# A nanobody against a Spirosoma SH3 domain-containing protein, swap by swap

The target was an SH3 domain-containing protein from Spirosoma, possibly a single domain of it: MTDINLHDAEITGIEHDEASQELILKATHPSGEKYQIVFLTVEWWELCSFGVQNVLFSIAPFDKHSLTKGIIVDQDIPDQYAKMVSEGDYVFFIIKASIGLEGWVLAAEMRIDPV

The binder started as this nanobody (VHH): EVQLVESGGGLVQAGDSLRLSCTASGRTYSVFAMAWFRQAPGKEREFVSVIRTSSGRTDYADSVRGRFSISADSAKNTVYLQMNSLKPEDTAVYYCAVGQVFRVDLSYGRAEYDHWGQGTQVTVSS

Modelled complex:
Amino acid sequence: MTDINLHDAEITGIEHDEASQELILKATHPSGEKYQIVFLTVEWWELCSFGVQNVLFSIAPFDKHSLTKGIIVDQDIPDQYAKMVSEGDYVFFIIKASIGLEGWVLAAEMRIDPV
Amino acid sequence: EVQLVESGGGLVQAGDSLRLSCTASGRTYSVFAMAWFRQAPGKEREFVSVIRTSSGRTDYADSVRGRFSISADSAKNTVYLQMNSLKPEDTAVYYCAVGQVFRVDLSYGRAEYDHWGQGTQVTVSS
Repeated sequence: MTDINLHDAEITGIEHDEASQELILKATHPSGEKYQIVFLTVEWWELCSFGVQNVLFSIAPFDKHSLTKGIIVDQDIPDQYAKMVSEGDYVFFIIKASIGLEGWVLAAEMRIDPV
Repeated sequence: EVQLVESGGGLVQAGDSLRLSCTASGRTYSVFAMAWFRQAPGKEREFVSVIRTSSGRTDYADSVRGRFSISADSAKNTVYLQMNSLKPEDTAVYYCAVGQVFRVDLSYGRAEYDHWGQGTQVTVSS
């Protein structure tokens, strides 16, 4: 299982577009290039520790092929959301931080857009 | 943006093998899937094979299953298509494609892919 490699990206903003059901993380690549991490058909999230500096380590996706009971327990995933992953097309995206913003996002898809 | 360069095409005889390569460059951190499609003369571009770069999960069109194998070298941002037991009906231009949307299901349709290579010709003579 391989995490999505976004290490050292700095997160400078969080936006929820309710009309489009998108959660958007505003990001800067280590090279200085700005981009957006977009979660599509977002259902729920729990994000914490957003501060002055937020640096990603990675984003770990868990879908019905990779979500285990061990992960559910370790991440304290509510049963209703674990069921949406195991029985449907939702992905549980764990936001792993080096500094600052961390948590998880439940969404159907993720993409990375230029700004 | 992502740029793709295919190589490895050529003229071979039925029963031969070829290995195609596709190397991605540019904004490769946005790539979640790489695929091969092919287009024979007078036909629409059709799915051949896909690999999800994060997990290594693969799938194949029924017409090539068991003969073709897709693999990836993530360190080189390169995918390969090993084509064994080639048949004249495999004659086509083979296109590499990248998908920039992560989701549960593998993507089989042309519309699911965001960037395409120029293609490499494979010709299988009997």

The site consisted mostly of strands, with loops at the margins. Target I4, P61, V91, F93, M110 and I112 supplied the hydrophobic surface, and E33, D63, D89 and E109 added negative charge. The binder's CDR1 lay around target I112 and E33, CDR2 reached T2 and D63, and CDR3 paired with the backbone at M110.

Numbering is sequential along each chain and follows no antibody scheme. Every structure and outcome here was computed, and none was measured at the bench.

## 1. S54N

Binder S54, in CDR2, made a backbone hydrogen bond to target T2. Swapping it for asparagine left the predicted hold on the target tighter than in the starting design.

N54 hydrogen-bonded to the T2 backbone, which its longer amide side chain probably reached comfortably. S54N was carried forward.

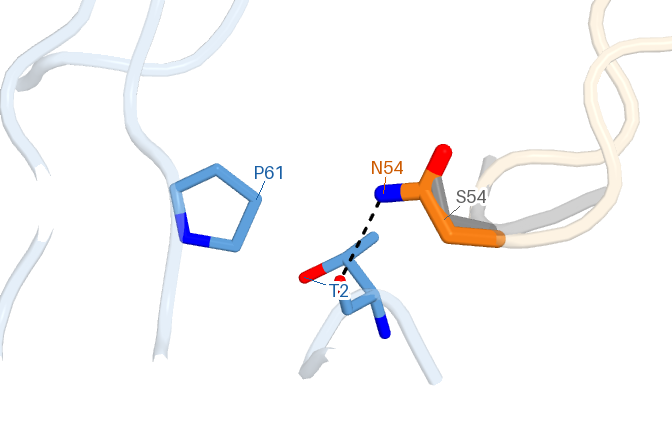
Close-up of S54N with target T2 and P61, showing the old side chain in gray, the new one in orange and target residues in blue. Throughout, dashed lines are the polar contacts of just the one model drawn; a bond that most other predictions lack is treated as absent in the text.

## 2. R27V

In CDR1, R27 formed a salt bridge with target E33, lay against E33 and P114, and hydrogen-bonded to the I112 backbone. Relative to the best design so far, R27V greatly weakened the predicted association.

The mutant could not be placed reliably on the target. Valine has neither the reach nor the charge of arginine, and presumably could not replace those polar links.

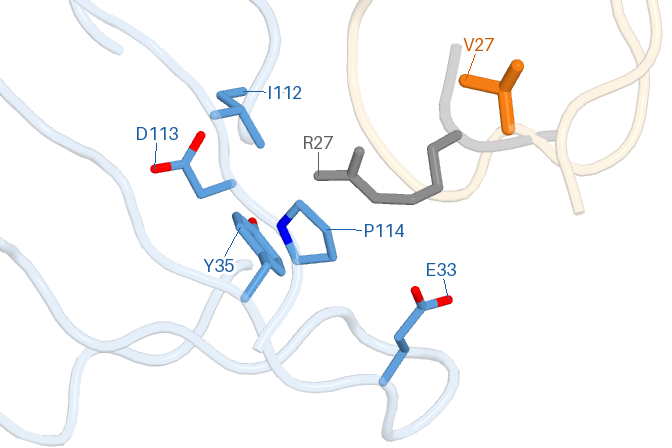
R27V beside target E33, Y35, I112, D113 and P114.

## 3. S30T

Binder S30 rested against target I112, and threonine added just a methyl group. The computed verdict was a severely impaired binder.

No dependable binding geometry emerged. There may have been too little room for a branched side chain in this part of CDR1.

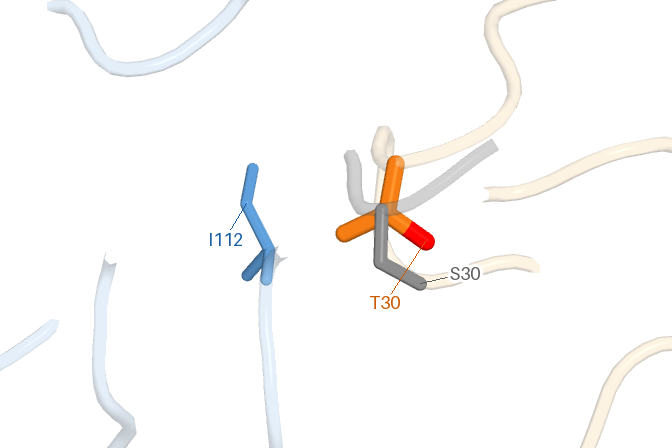
S30T next to target I112.

## 4. Y108T

Y108, in the binder's CDR3, had no lasting contact with the target. With threonine there, the mutant was predicted to bind far worse.

Its placement was uncertain, and direct contacts did not explain the loss. The ring may have supported CDR3 from within the nanobody.

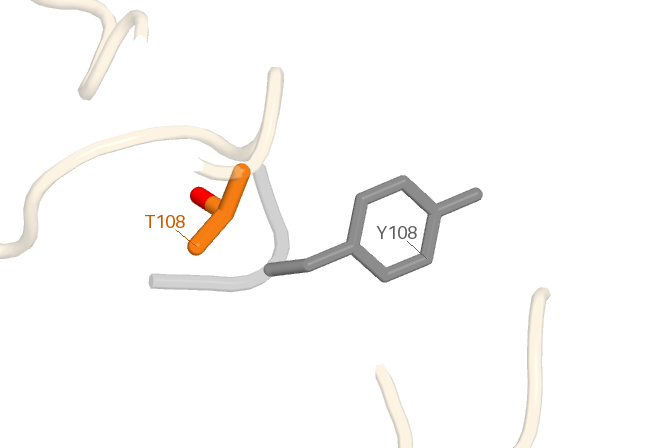
Y108T laid onto the earlier design's pose, with no target residue near enough to draw.

## 5. R27F

This swap put an aromatic ring in place of the binder arginine that engaged target E33, I112 and P114. Against the best design so far, the predicted outcome was a large loss.

F27 found no stable partner. Binder S30 gained a hydrogen bond to the target N5 backbone and binder N54 settled against T2, but binder Y29, S30 and F102 lost their packing with target H29, I112 and I4, respectively. The interface seemed to shift without its arginine anchor.

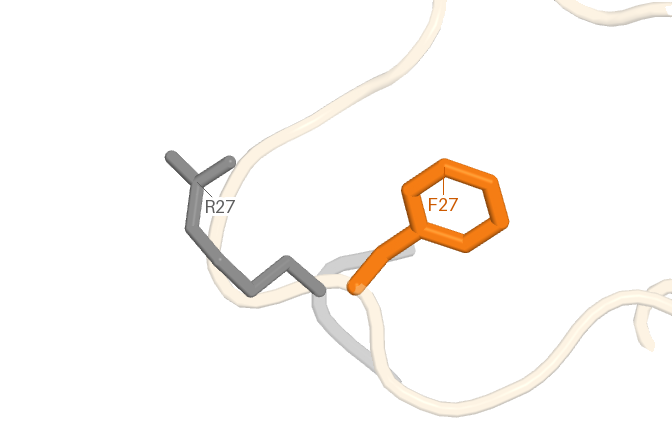
R27F with the old binder laid onto the new pose and no target residue near enough to draw.

## 6. V101E

Binder V101, in CDR3, sat against target E109 and R111. Glutamate here left the modelled grip much looser.

No convincing complex formed. Although the new acid might have paired with target R111, repulsion from E109 or the loss of valine's compact packing probably counted for more.

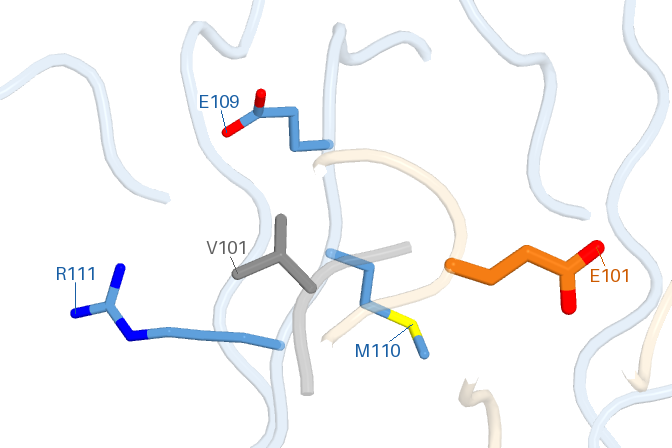
V101E laid onto the earlier design's pose, near target E109, M110 and R111.

## 7. Y29S

Binder Y29 nestled among target H29, Y35 and I112 and hydrogen-bonded to E33. Cutting it back to serine sharply weakened the predicted association.

The binding mode became unclear. Serine kept a hydroxyl, but was likely too short to reach target E33 or fill the space left by the ring.

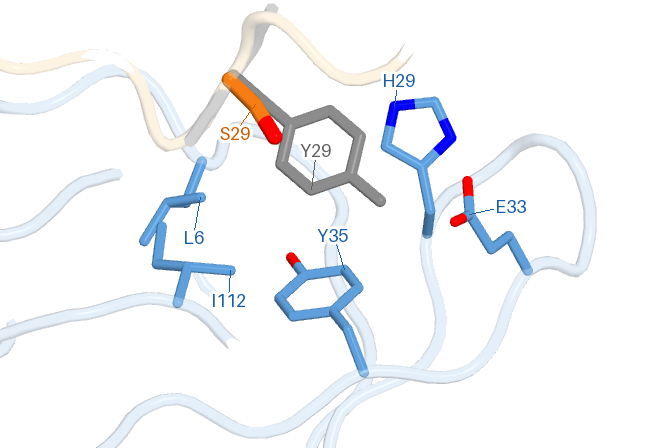
Y29S laid onto the earlier design's pose, with target L6, H29, E33, Y35 and I112.

## 8. F32T

F32, in CDR1, covered the hydrophobic patch of target I4, M110 and I112. For the threonine mutant, the predicted verdict was a much poorer binder.

It had no well-defined position on the target. A small, partly polar residue probably left too much of that patch uncovered.

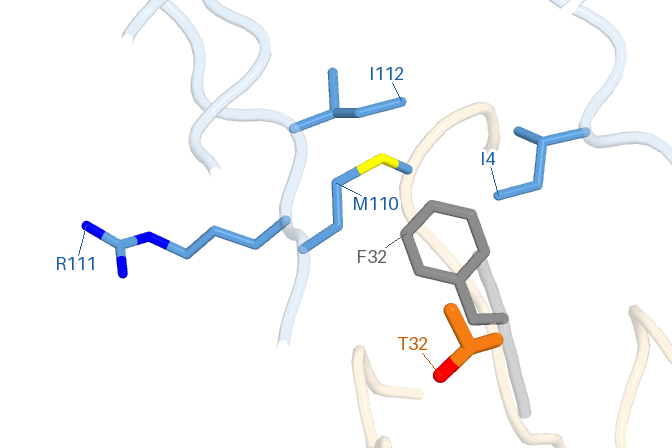
F32T laid onto the earlier design's pose, with target I4, M110, R111 and I112.

## 9. S30D

Aspartate brought a negative charge to binder position 30, where serine touched target I112. The mutant ended up with weaker predicted binding than the best design so far.

D30 still touched I112, but binder R27 lost its packing against target E33, and binder Y29 lost both its contact with target H29 and its hydrogen bond to E33. As with threonine, extra bulk may have disturbed the loop, and the charge may also have suited this acidic site poorly.

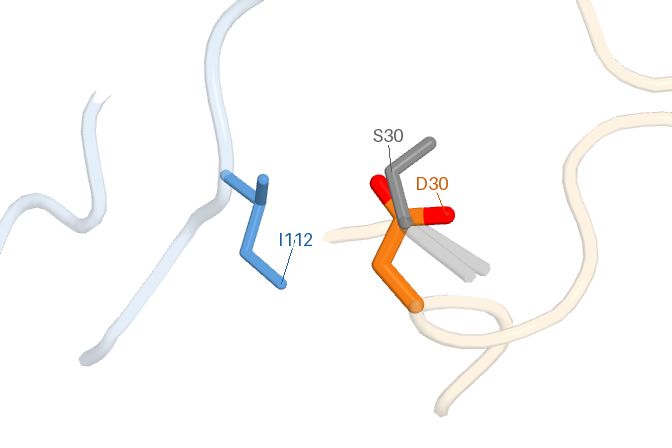
S30D next to target I112.

## 10. V101P

Proline replaced the binder valine that leaned on target E109 and R111. The computed outcome was a heavy loss of binding.

No trustworthy arrangement was found. Proline restricts the main chain and could have upset the pairing of neighboring binder F102 with target M110. Together with V101E, this suggested a preference for a strand-friendly hydrophobic residue.

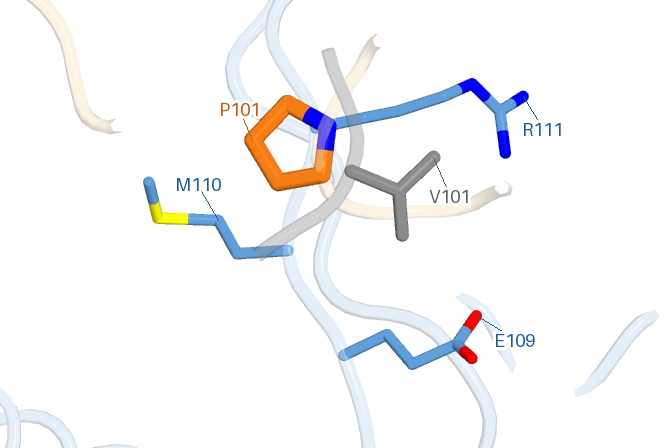
V101P laid onto the earlier design's pose, near target E109, M110 and R111.

## 11. Q100A

Q100, in CDR3, only grazed target M110, R111 and I112. Alanine left the binder's predicted hold looser.

A100 brushed the same residues, so the contacts offered no explanation. Glutamine may have helped to shape the loop.

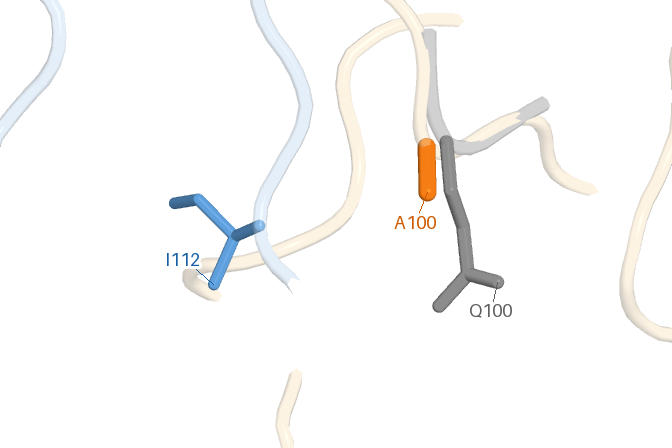
Q100A with target I112.

## 12. N54M

Methionine replaced the binder asparagine that hydrogen-bonded to the target T2 backbone. Relative to the best design so far, the swap weakened the modelled association.

M54 made a backbone hydrogen bond to T2 and spread over target T2, D3, I4 and P61, while binder F102 lost touch with I4. The broader packing apparently did not compensate for losing the amide and disturbing a neighbor. N54 stayed.

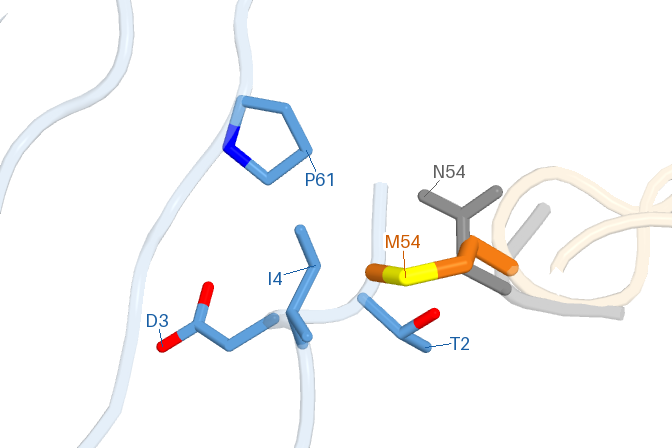
N54M with target T2, D3, I4 and P61.

## 13. F102Y

F102, in CDR3, lay against target I4, P61, V91, F93 and M110, with a main-chain hydrogen bond to the M110 backbone. The predicted verdict on tyrosine was an improved binder.

Y102 kept that bond and all the packing except with M110, and binder N54 gained contact with target I4. The hydroxyl had no clear partner, so a small reseating of the ring may have been responsible. F102Y was carried forward with S54N.

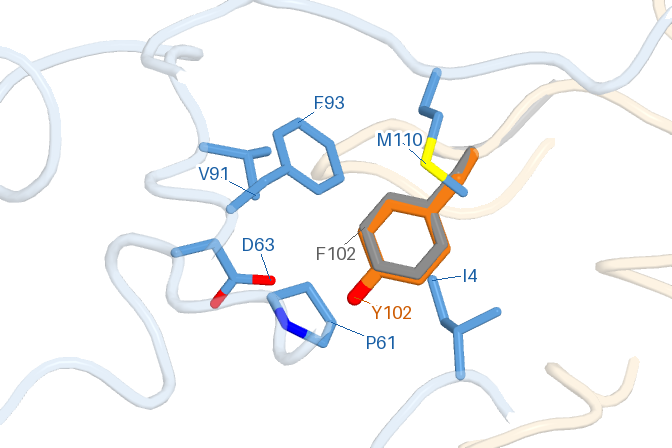
F102Y among target I4, P61, D63, V91, F93 and M110.

## 14. R27E

This swap reversed the charge of binder R27, which paired with target E33 and lay against P114. The mutant was predicted to bind far worse than the best design so far.

E27 sat close to the like-charged E33. Binder Y29 lost its hydrogen bond to that residue, and binder N54 came away from target I4. Repulsion probably compounded the loss of the arginine contacts, which valine and phenylalanine had also failed to replace.

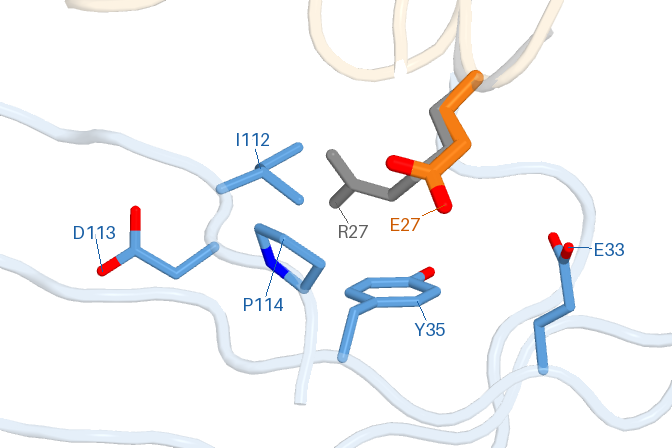
R27E beside target E33, Y35, I112, D113 and P114.

## 15. V104A

V104, in CDR3, pressed against the charged target loop residues D63, K64 and D89. Compared with the best design so far, the predicted outcome for alanine was a gain in binding.

A104 touched only D63, but binder Y102 now hydrogen-bonded to D63, and binder R57 gained packing and a hydrogen bond with target H65. Trimming a hydrophobic group from polar surroundings plausibly let these partners meet. V104A was kept as well.

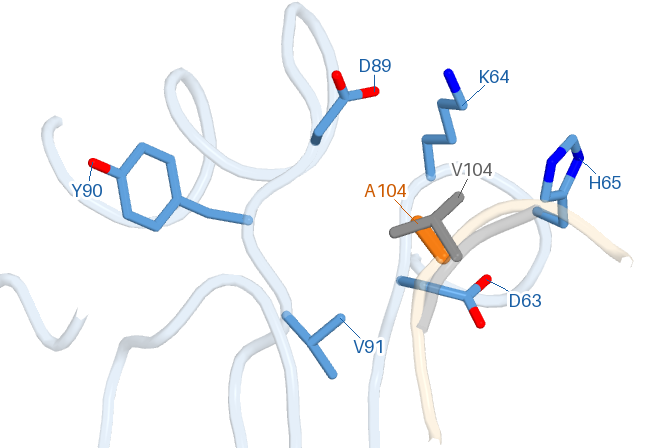
V104A with target D63, K64, H65, D89, Y90 and V91.

## 16. F32Y

Tyrosine added a hydroxyl to the binder ring that covered target I4, M110 and I112. It left the predicted hold far looser than in the best design so far.

Y32 retained I4 and M110 but lost I112. Binder R27 also lost its hydrogen bond to the I112 backbone, and binder N54 its contact with I4. The hydrophobic patch probably had neither room nor a partner for the hydroxyl, and the swap was dropped.

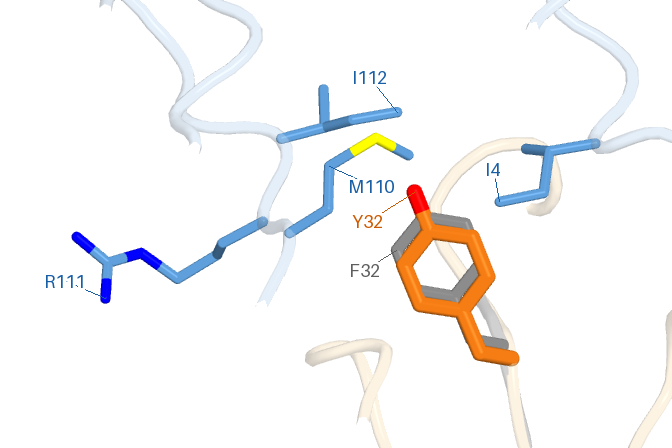
F32Y with target I4, M110, R111 and I112.

## The resulting design and what the target wants

The best design overall was S54N+F102Y+V104A: EVQLVESGGGLVQAGDSLRLSCTASGRTYSVFAMAWFRQAPGKEREFVSVIRTNSGRTDYADSVRGRFSISADSAKNTVYLQMNSLKPEDTAVYYCAVGQVYRADLSYGRAEYDHWGQGTQVTVSS

It was predicted to bind far better than the starting nanobody, with a confidently modelled interface.

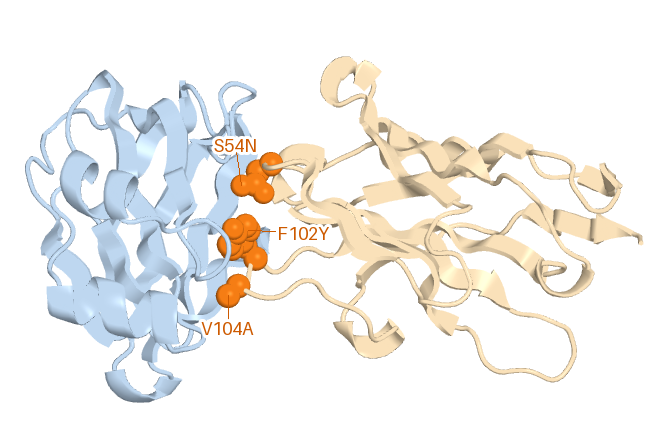
The whole final complex, with the target in pale blue, the binder in pale orange and the side chains of S54N+F102Y+V104A as orange spheres.

The predictions favored an interface carried by CDR1 and CDR3. In CDR1, that meant arginine at 27 and tyrosine at 29 to engage target E33, a small serine at 30, and phenylalanine at 32 over target I4, M110 and I112. In CDR3, they favored valine at 101, tyrosine at 102 to combine ring packing with backbone pairing, and a small alanine at 104 beside the target's charged loops. CDR2 did best with asparagine at 54, bonded to the target T2 backbone.

They disfavored removing the binder's arginine at 27, shrinking the rings at 29 or 32, adding a hydroxyl at 32, enlarging 30, or placing glutamate or proline at 101. Binder Q100 and Y108 were worth keeping despite little or no target contact. At binder positions 54 and 104, the predictions preferred well-placed hydrogen bonds, or room for neighbors to make them, over extra hydrophobic bulk.